# Interface mutations in a nanobody against a Thermotogae methyltransferase

The target is a methyltransferase from Thermotogae.

Target sequence: MGRITHKGIMEVEGNGIPERDKARQQVLARINELTSGDPDVYLSIDALAGELNMMRYELFDILNFLQGEGLVRILSRMSVAIINRD

Starting nanobody, numbered sequentially along the chain: QVQLVETGGGLVQPGGSLRLSCTASGFTINDYHMNWVRQAPGKGLEWLSLIPPGSDSASYADSVKGRFTISRDNAKNTLYLQMNSLQPDDTAVYFCARPKNIHIILGFPSHMHWGQGTQVTVSS

Computed backbone of the complex, before any changes:
Amino acid sequence: MGRITHKGIMEVEGNGIPERDKARQQVLARINELTSGDPDVYLSIDALAGELNMMRYELFDILNFLQGEGLVRILSRMSVAIINRD
Amino acid sequence: QVQLVETGGGLVQPGGSLRLSCTASGFTINDYHMNWVRQAPGKGLEWLSLIPPGSDSASYADSVKGRFTISRDNAKNTLYLQMNSLQPDDTAVYFCARPKNIHIILGFPSHMHWGQGTQVTVSS
């Protein structure tokens, strides 16, 4: 089942997806999982990058995209929160 | 088991100073974003300050910036809050708090481990 649990954002069946789109979905899913969808939980960008085996700049590119989609809020150079639409 | 014990509260006159301590056991304090939070009588929780893992780059709420200083002593596994220029509005129970995991900086209340708190009373 390739469905993303963040309601109304995207349904992914896992075929033909560009690698960049897959990484974006994985980051969003992890943020939602770590916060349980609670927008008052602030996550460490450094800890998240380390866990995902990404350089900081790679993760920031993804987070900027997700923020532009209204899905996360970058609070500082060090922290990010989920935007809970449900 | 994770345990946080706050000490150093008490009665102080306006303008006075206190230093709070939070002794941690069951984890290494330097691995987490450690926080100070207070609860005034009949009020909700108010975040005051945090210090990141492995760094002295502290953050403060506007209400305490310039008066309070967070620090830690890794050898004693202890977090500190130096409070200066105390006023009656600073009267509260003061808690140290650790996030449930290393990814979280702050998340109230179910996302934190809490100490029992220490009472600070500022009165003439």

All structures and binding changes described here are computational predictions, not experimental observations.

## Trial 1: Gly107 to Asp

Mutating Gly107 to Asp in the binder's CDR3 loop is predicted to diminish binding sharply. Glycine only grazes target Asp40 and Val41, and with aspartate the nanobody has no reliable placement. The new side chain may crowd this spot, repel Asp40, or prevent a backbone shape that glycine allows.

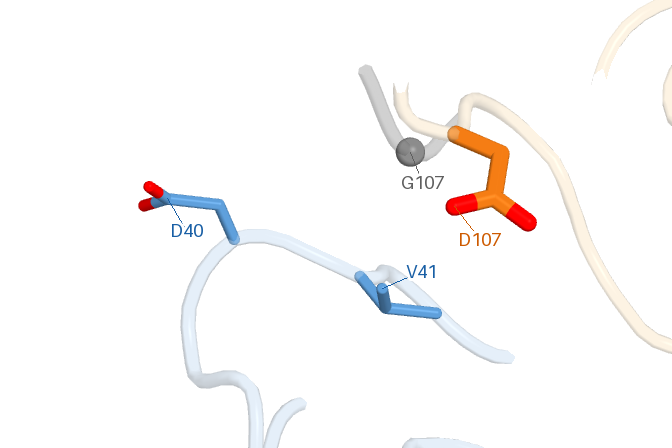
Binder Gly107 to Asp beside target Asp40 and Val41, with the old residue in gray, the new one in orange and the target's residues in blue. Here and below, any dashes link polar atoms that lie close in one sampled model; the text counts only contacts that most of the models share.

## Trial 2: His111 to Gly

The CDR3 mutation His111 to Gly ranks worse than the working design, which is still the starting sequence. Histidine rests against target Val41, whereas the glycine variant's binding position is uncertain. Removing the ring probably gives up useful cover over the valine and may loosen the loop.

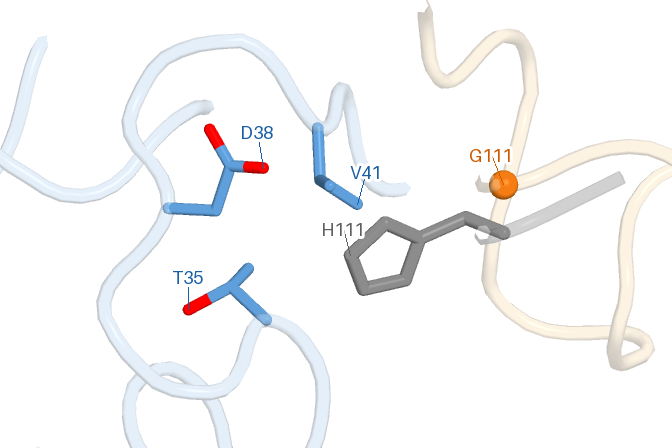
Binder His111 to Gly, with target Thr35, Asp38 and Val41.

## Trial 3: His33 to Trp and Gly107 to Tyr

Combining His33 to Trp in CDR1 with Gly107 to Tyr in CDR3 gives a far poorer predicted binder. Beforehand, His33 lightly brushes target Ser44 and Gly107 skims target Asp40 and Val41; afterward, no dependable complex emerges. Either bulky ring could be hard to accommodate, and their effects cannot be separated here.

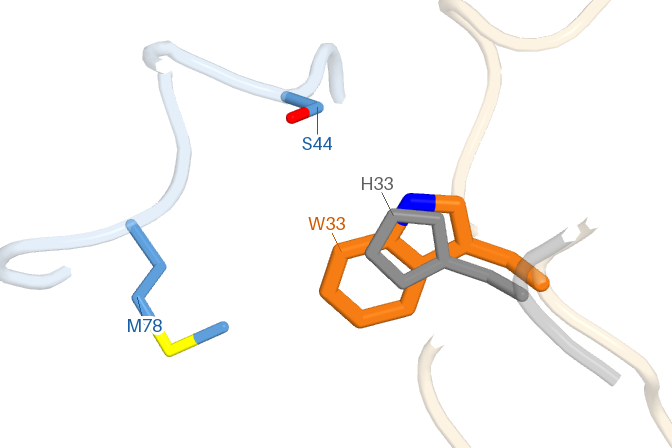
Binder His33 to Trp, with target Ser44 and Met78.

## Trial 4: His33 to Asn

On its own, binder His33 to Asn ranks far worse. Histidine's marginal contact with target Ser44 hardly explains so large a loss, and the variant cannot be placed with confidence. One possibility is that a ring here supports the nanobody's binding loops in a way the smaller amide cannot.

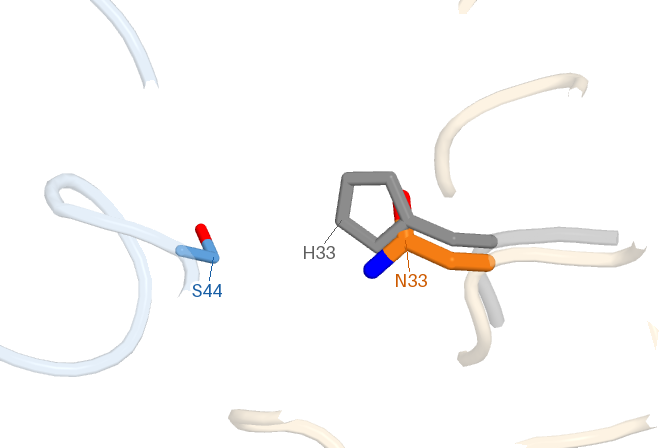
Binder His33 to Asn, near target Ser44.

## Trial 5: His33 to Tyr

Binder His33 to Tyr leaves predicted binding about unchanged, so histidine stays. Tyrosine turns the faint contact with target Ser44 into closer packing and a hydrogen bond. That added bond brings no clear benefit, perhaps because it replaces similar bonds to water.

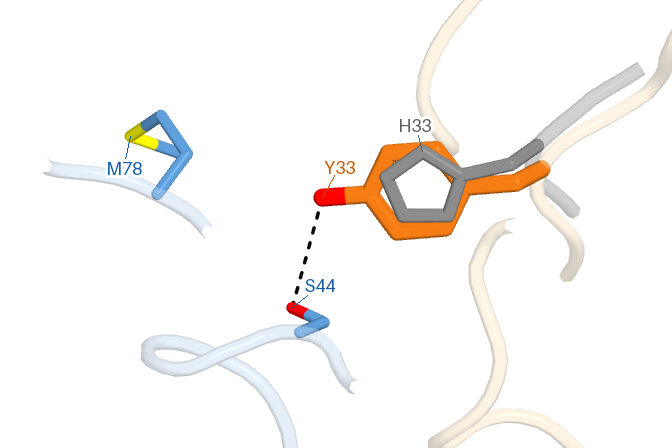
Binder His33 to Tyr, with target Ser44 and Met78.

## Trial 6: Ile105 to Leu

In CDR3, Ile105 to Leu is computed to be highly unfavorable. Isoleucine nestles among target Tyr42, Leu43, Ser44 and Ser79 while its backbone hydrogen-bonds to that of Tyr42. With leucine, the arrangement of the complex becomes uncertain. The two side chains match in size but branch at different carbons, which suggests that this site selects for shape as well as hydrophobicity.

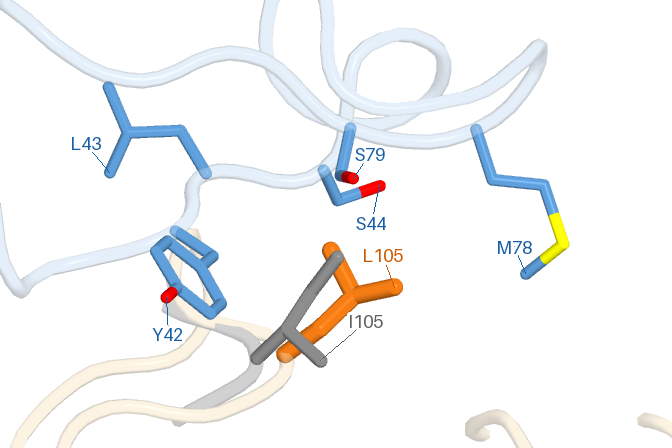
Binder Ile105 to Leu, among target Tyr42, Leu43, Ser44, Met78 and Ser79.

## Trial 7: Ile102 to Lys and Gly107 to Asn

Together, the CDR3 mutations Ile102 to Lys and Gly107 to Asn are predicted to diminish binding greatly. The original residues make only glancing contacts, Ile102 with target Ala47 and Gly107 with target Asp40 and Val41, and the double mutant has no trustworthy bound structure. Losing glycine is a plausible cause, given the earlier trials, but the lysine's charge could also contribute.

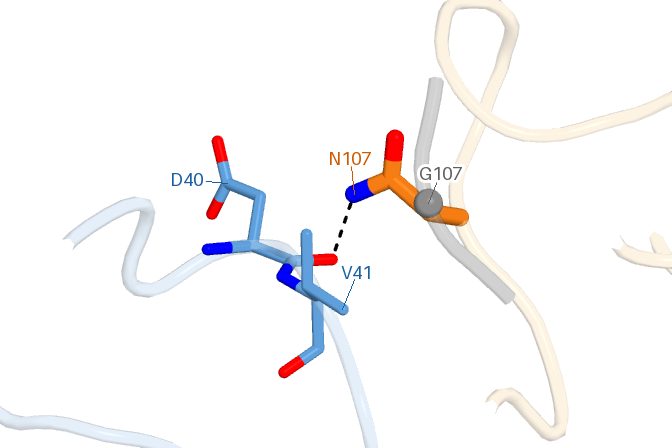
Binder Gly107 to Asn, with target Asp40 and Val41.

## Trial 8: Leu106 to Phe

Leu106 to Phe in CDR3 is predicted to boost binding and enters the working design. Both residues lie against target Tyr42 and share a main-chain hydrogen bond with it. Since the partner is unchanged, the gain may come from a better fit of the flat phenyl ring against the tyrosine.

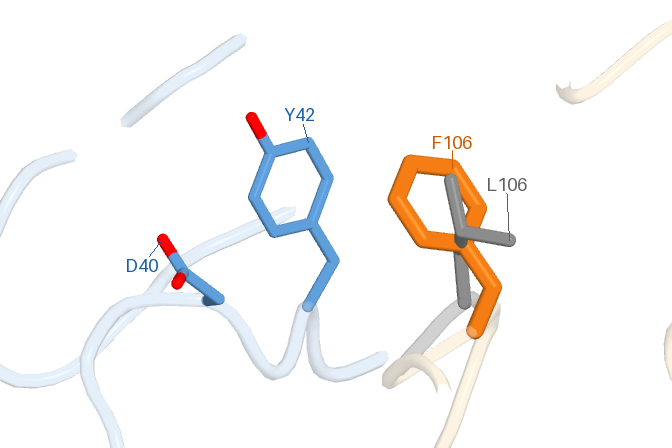
Binder Leu106 to Phe, with target Asp40 and Tyr42.

## Trial 9: Phe106 to Trp

Taking binder Phe106 to Trp ranks far worse, and the working design keeps phenylalanine. In place of the packing and backbone bond with target Tyr42, there is no well-defined interface. The larger indole may be too bulky to sit against the tyrosine while the two backbones stay paired.

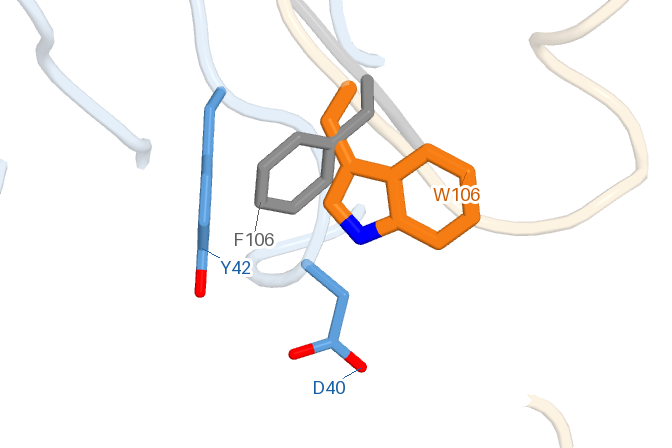
Binder Phe106 to Trp, with target Asp40 and Tyr42.

## Trial 10: Phe106 to Met and Phe108 to Ser

The variant carrying Phe106 to Met and Phe108 to Ser in CDR3 is a better predicted binder, and both mutations are carried forward. Methionine preserves the packing and backbone bond with target Tyr42. Where Phe108 has no consistent partner, serine hydrogen-bonds to target Asp38, and binder His111 also gains a hydrogen bond to the backbone of target Thr35. A small hydroxyl suits a neighboring carboxylate, and flexible methionine may help the loop settle, but neither mutation can be credited alone.

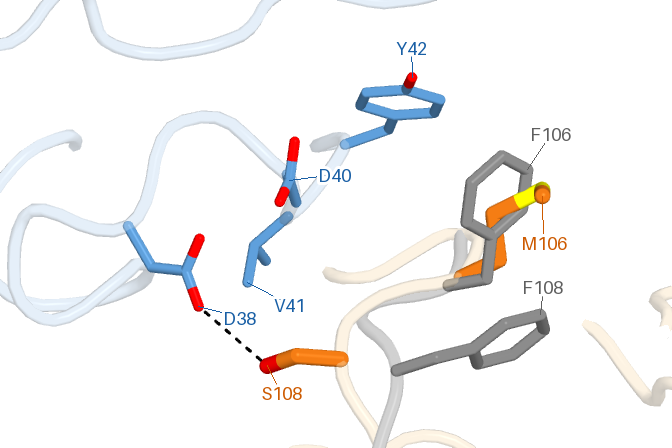
Binder Phe106 to Met and Phe108 to Ser, with target Asp38, Asp40, Val41 and Tyr42.

## Trial 11: Ile104 to Leu

Changing Ile104 to Leu in CDR3 is computed to be strongly unfavorable, so isoleucine remains. Isoleucine sits against target Val41; leucine keeps that contact and also reaches target Leu43. These contacts do not explain the loss. Possibly the beta-branched isoleucine better holds the extended backbone shape that lets its neighbors pair with the target.

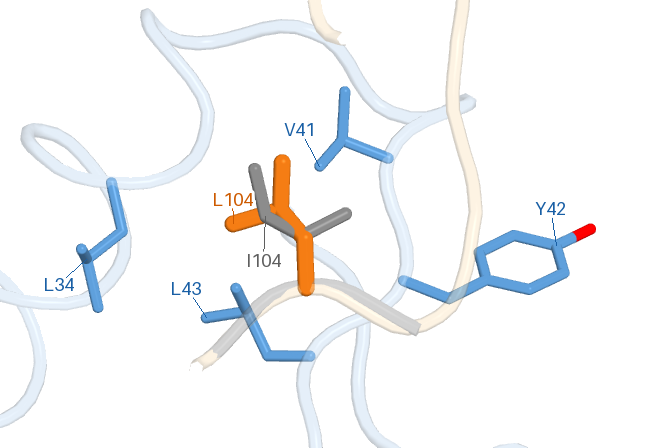
Binder Ile104 to Leu, with target Leu34, Val41, Tyr42 and Leu43.

## Trial 12: His33 to Phe

His33 to Phe in CDR1 ranks about level with the working design and is not adopted. Phenylalanine presses more fully against target Ser44 than histidine does. With tyrosine also neutral and asparagine much poorer, a single aromatic ring seems to matter more here than hydrogen bonding.

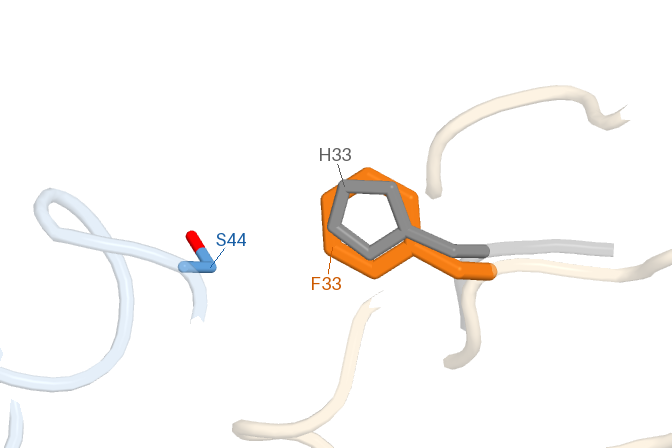
Binder His33 to Phe, near target Ser44.

## Trial 13: Ser108 to Asp

Binder Ser108 to Asp yields a much poorer predicted binder, and serine is retained. The hydrogen bond to target Asp38 gives way to two negative charges at close range. Losing a donor and adding repulsion together offer a likely explanation.

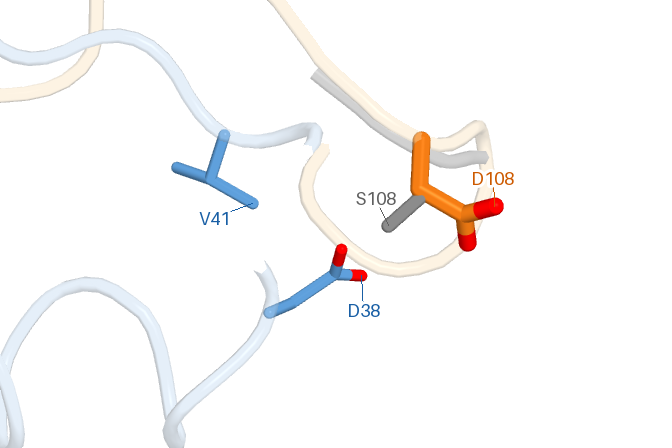
Binder Ser108 to Asp, with target Asp38 and Val41.

## Trial 14: His103 to Phe

In CDR3, His103 to Phe ranks better and joins the working design. Both rings lie against Leu34, Ala47 and Glu51 on the target's helices, and both residues form a backbone hydrogen bond with target Ser44. Phenylalanine gives up histidine's hydrogen bond to Glu51. A nonpolar ring probably suits the leucine, the alanine and the glutamate's aliphatic stem well enough to outweigh that loss.

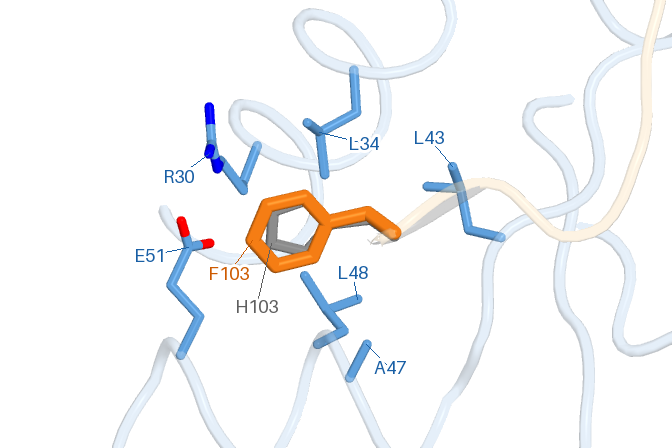
Binder His103 to Phe, with target Arg30, Leu34, Leu43, Ala47, Leu48 and Glu51.

## Trial 15: Ile29 to Val

Ile29 to Val in CDR1 is computed to be roughly neutral, and the working design stays as it is. Neither residue makes a lasting contact with the target, so trimming one carbon here presumably leaves the interface undisturbed.

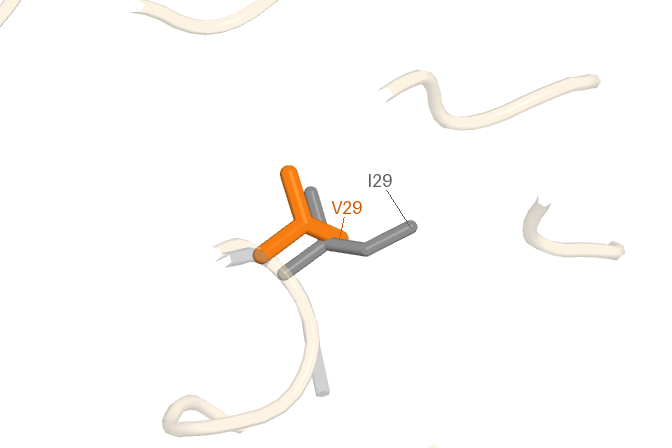
Binder Ile29 to Val, with no target residue close enough to be drawn.

## Trial 16: Gly107 to Asn

Made alone, binder Gly107 to Asn is predicted to diminish binding severely, so glycine stays. Its light contact with target Asp40 and Val41 again gives way to an uncertain complex. Asparagine could therefore account for the loss in trial 7, although the surrounding loop now differs. Because it is uncharged, limited space or a need for glycine's backbone freedom fits the results at this position better than repulsion alone.

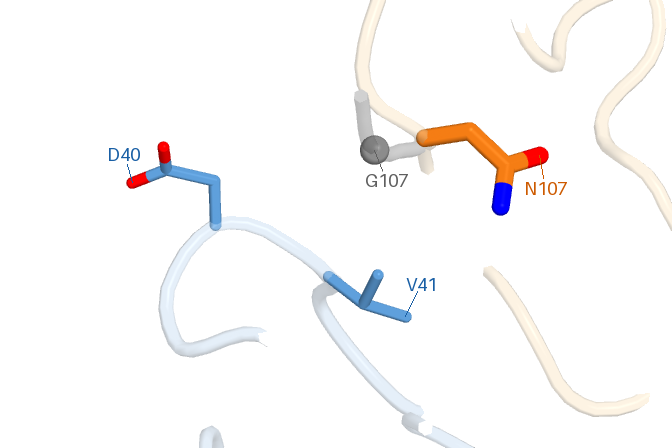
Binder Gly107 to Asn, beside target Asp40 and Val41.

## The final design

The best design overall comes from trial 14 and ranks far better than the start, with a confidently predicted interface. It differs from the start by His103 to Phe, Leu106 to Met and Phe108 to Ser.

Final sequence: QVQLVETGGGLVQPGGSLRLSCTASGFTINDYHMNWVRQAPGKGLEWLSLIPPGSDSASYADSVKGRFTISRDNAKNTLYLQMNSLQPDDTAVYFCARPKNIFIIMGSPSHMHWGQGTQVTVSS

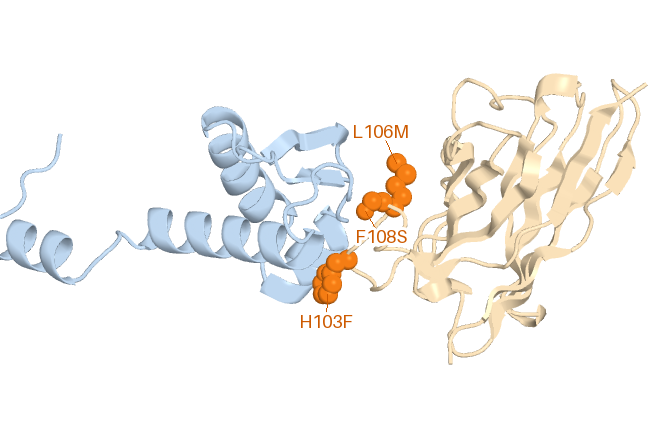
The whole final complex, with the target in pale blue, the binder in pale orange and the side chains that differ from the start as orange spheres.

## What this target wants from a binder

The predictions favor a CDR3 that runs along the target loop from Val41 to Ser44, with backbone hydrogen bonds from binder position 103 to target Ser44 and from positions 105 and 106 to target Tyr42. Along this stretch they favor a nonpolar ring at 103, facing the target's helices, and isoleucine at both 104 and 105. Position 106 suits a moderately sized hydrophobic side chain against target Tyr42: phenylalanine, or methionine when accompanied by Ser108.

Further along the binder, the preferred residues are glycine at 107, a small hydrogen-bond donor at 108 facing target Asp38, and histidine at 111 beside target Thr35 and Val41. In CDR1, histidine, tyrosine and phenylalanine serve about equally at position 33.

The predictions argue against replacing binder Gly107, removing the side chain at 111, or placing a negative charge at 108, tryptophan at 106 or asparagine at 33. Even the seemingly mild exchange of isoleucine for leucine at 104 or 105 carries a large predicted cost.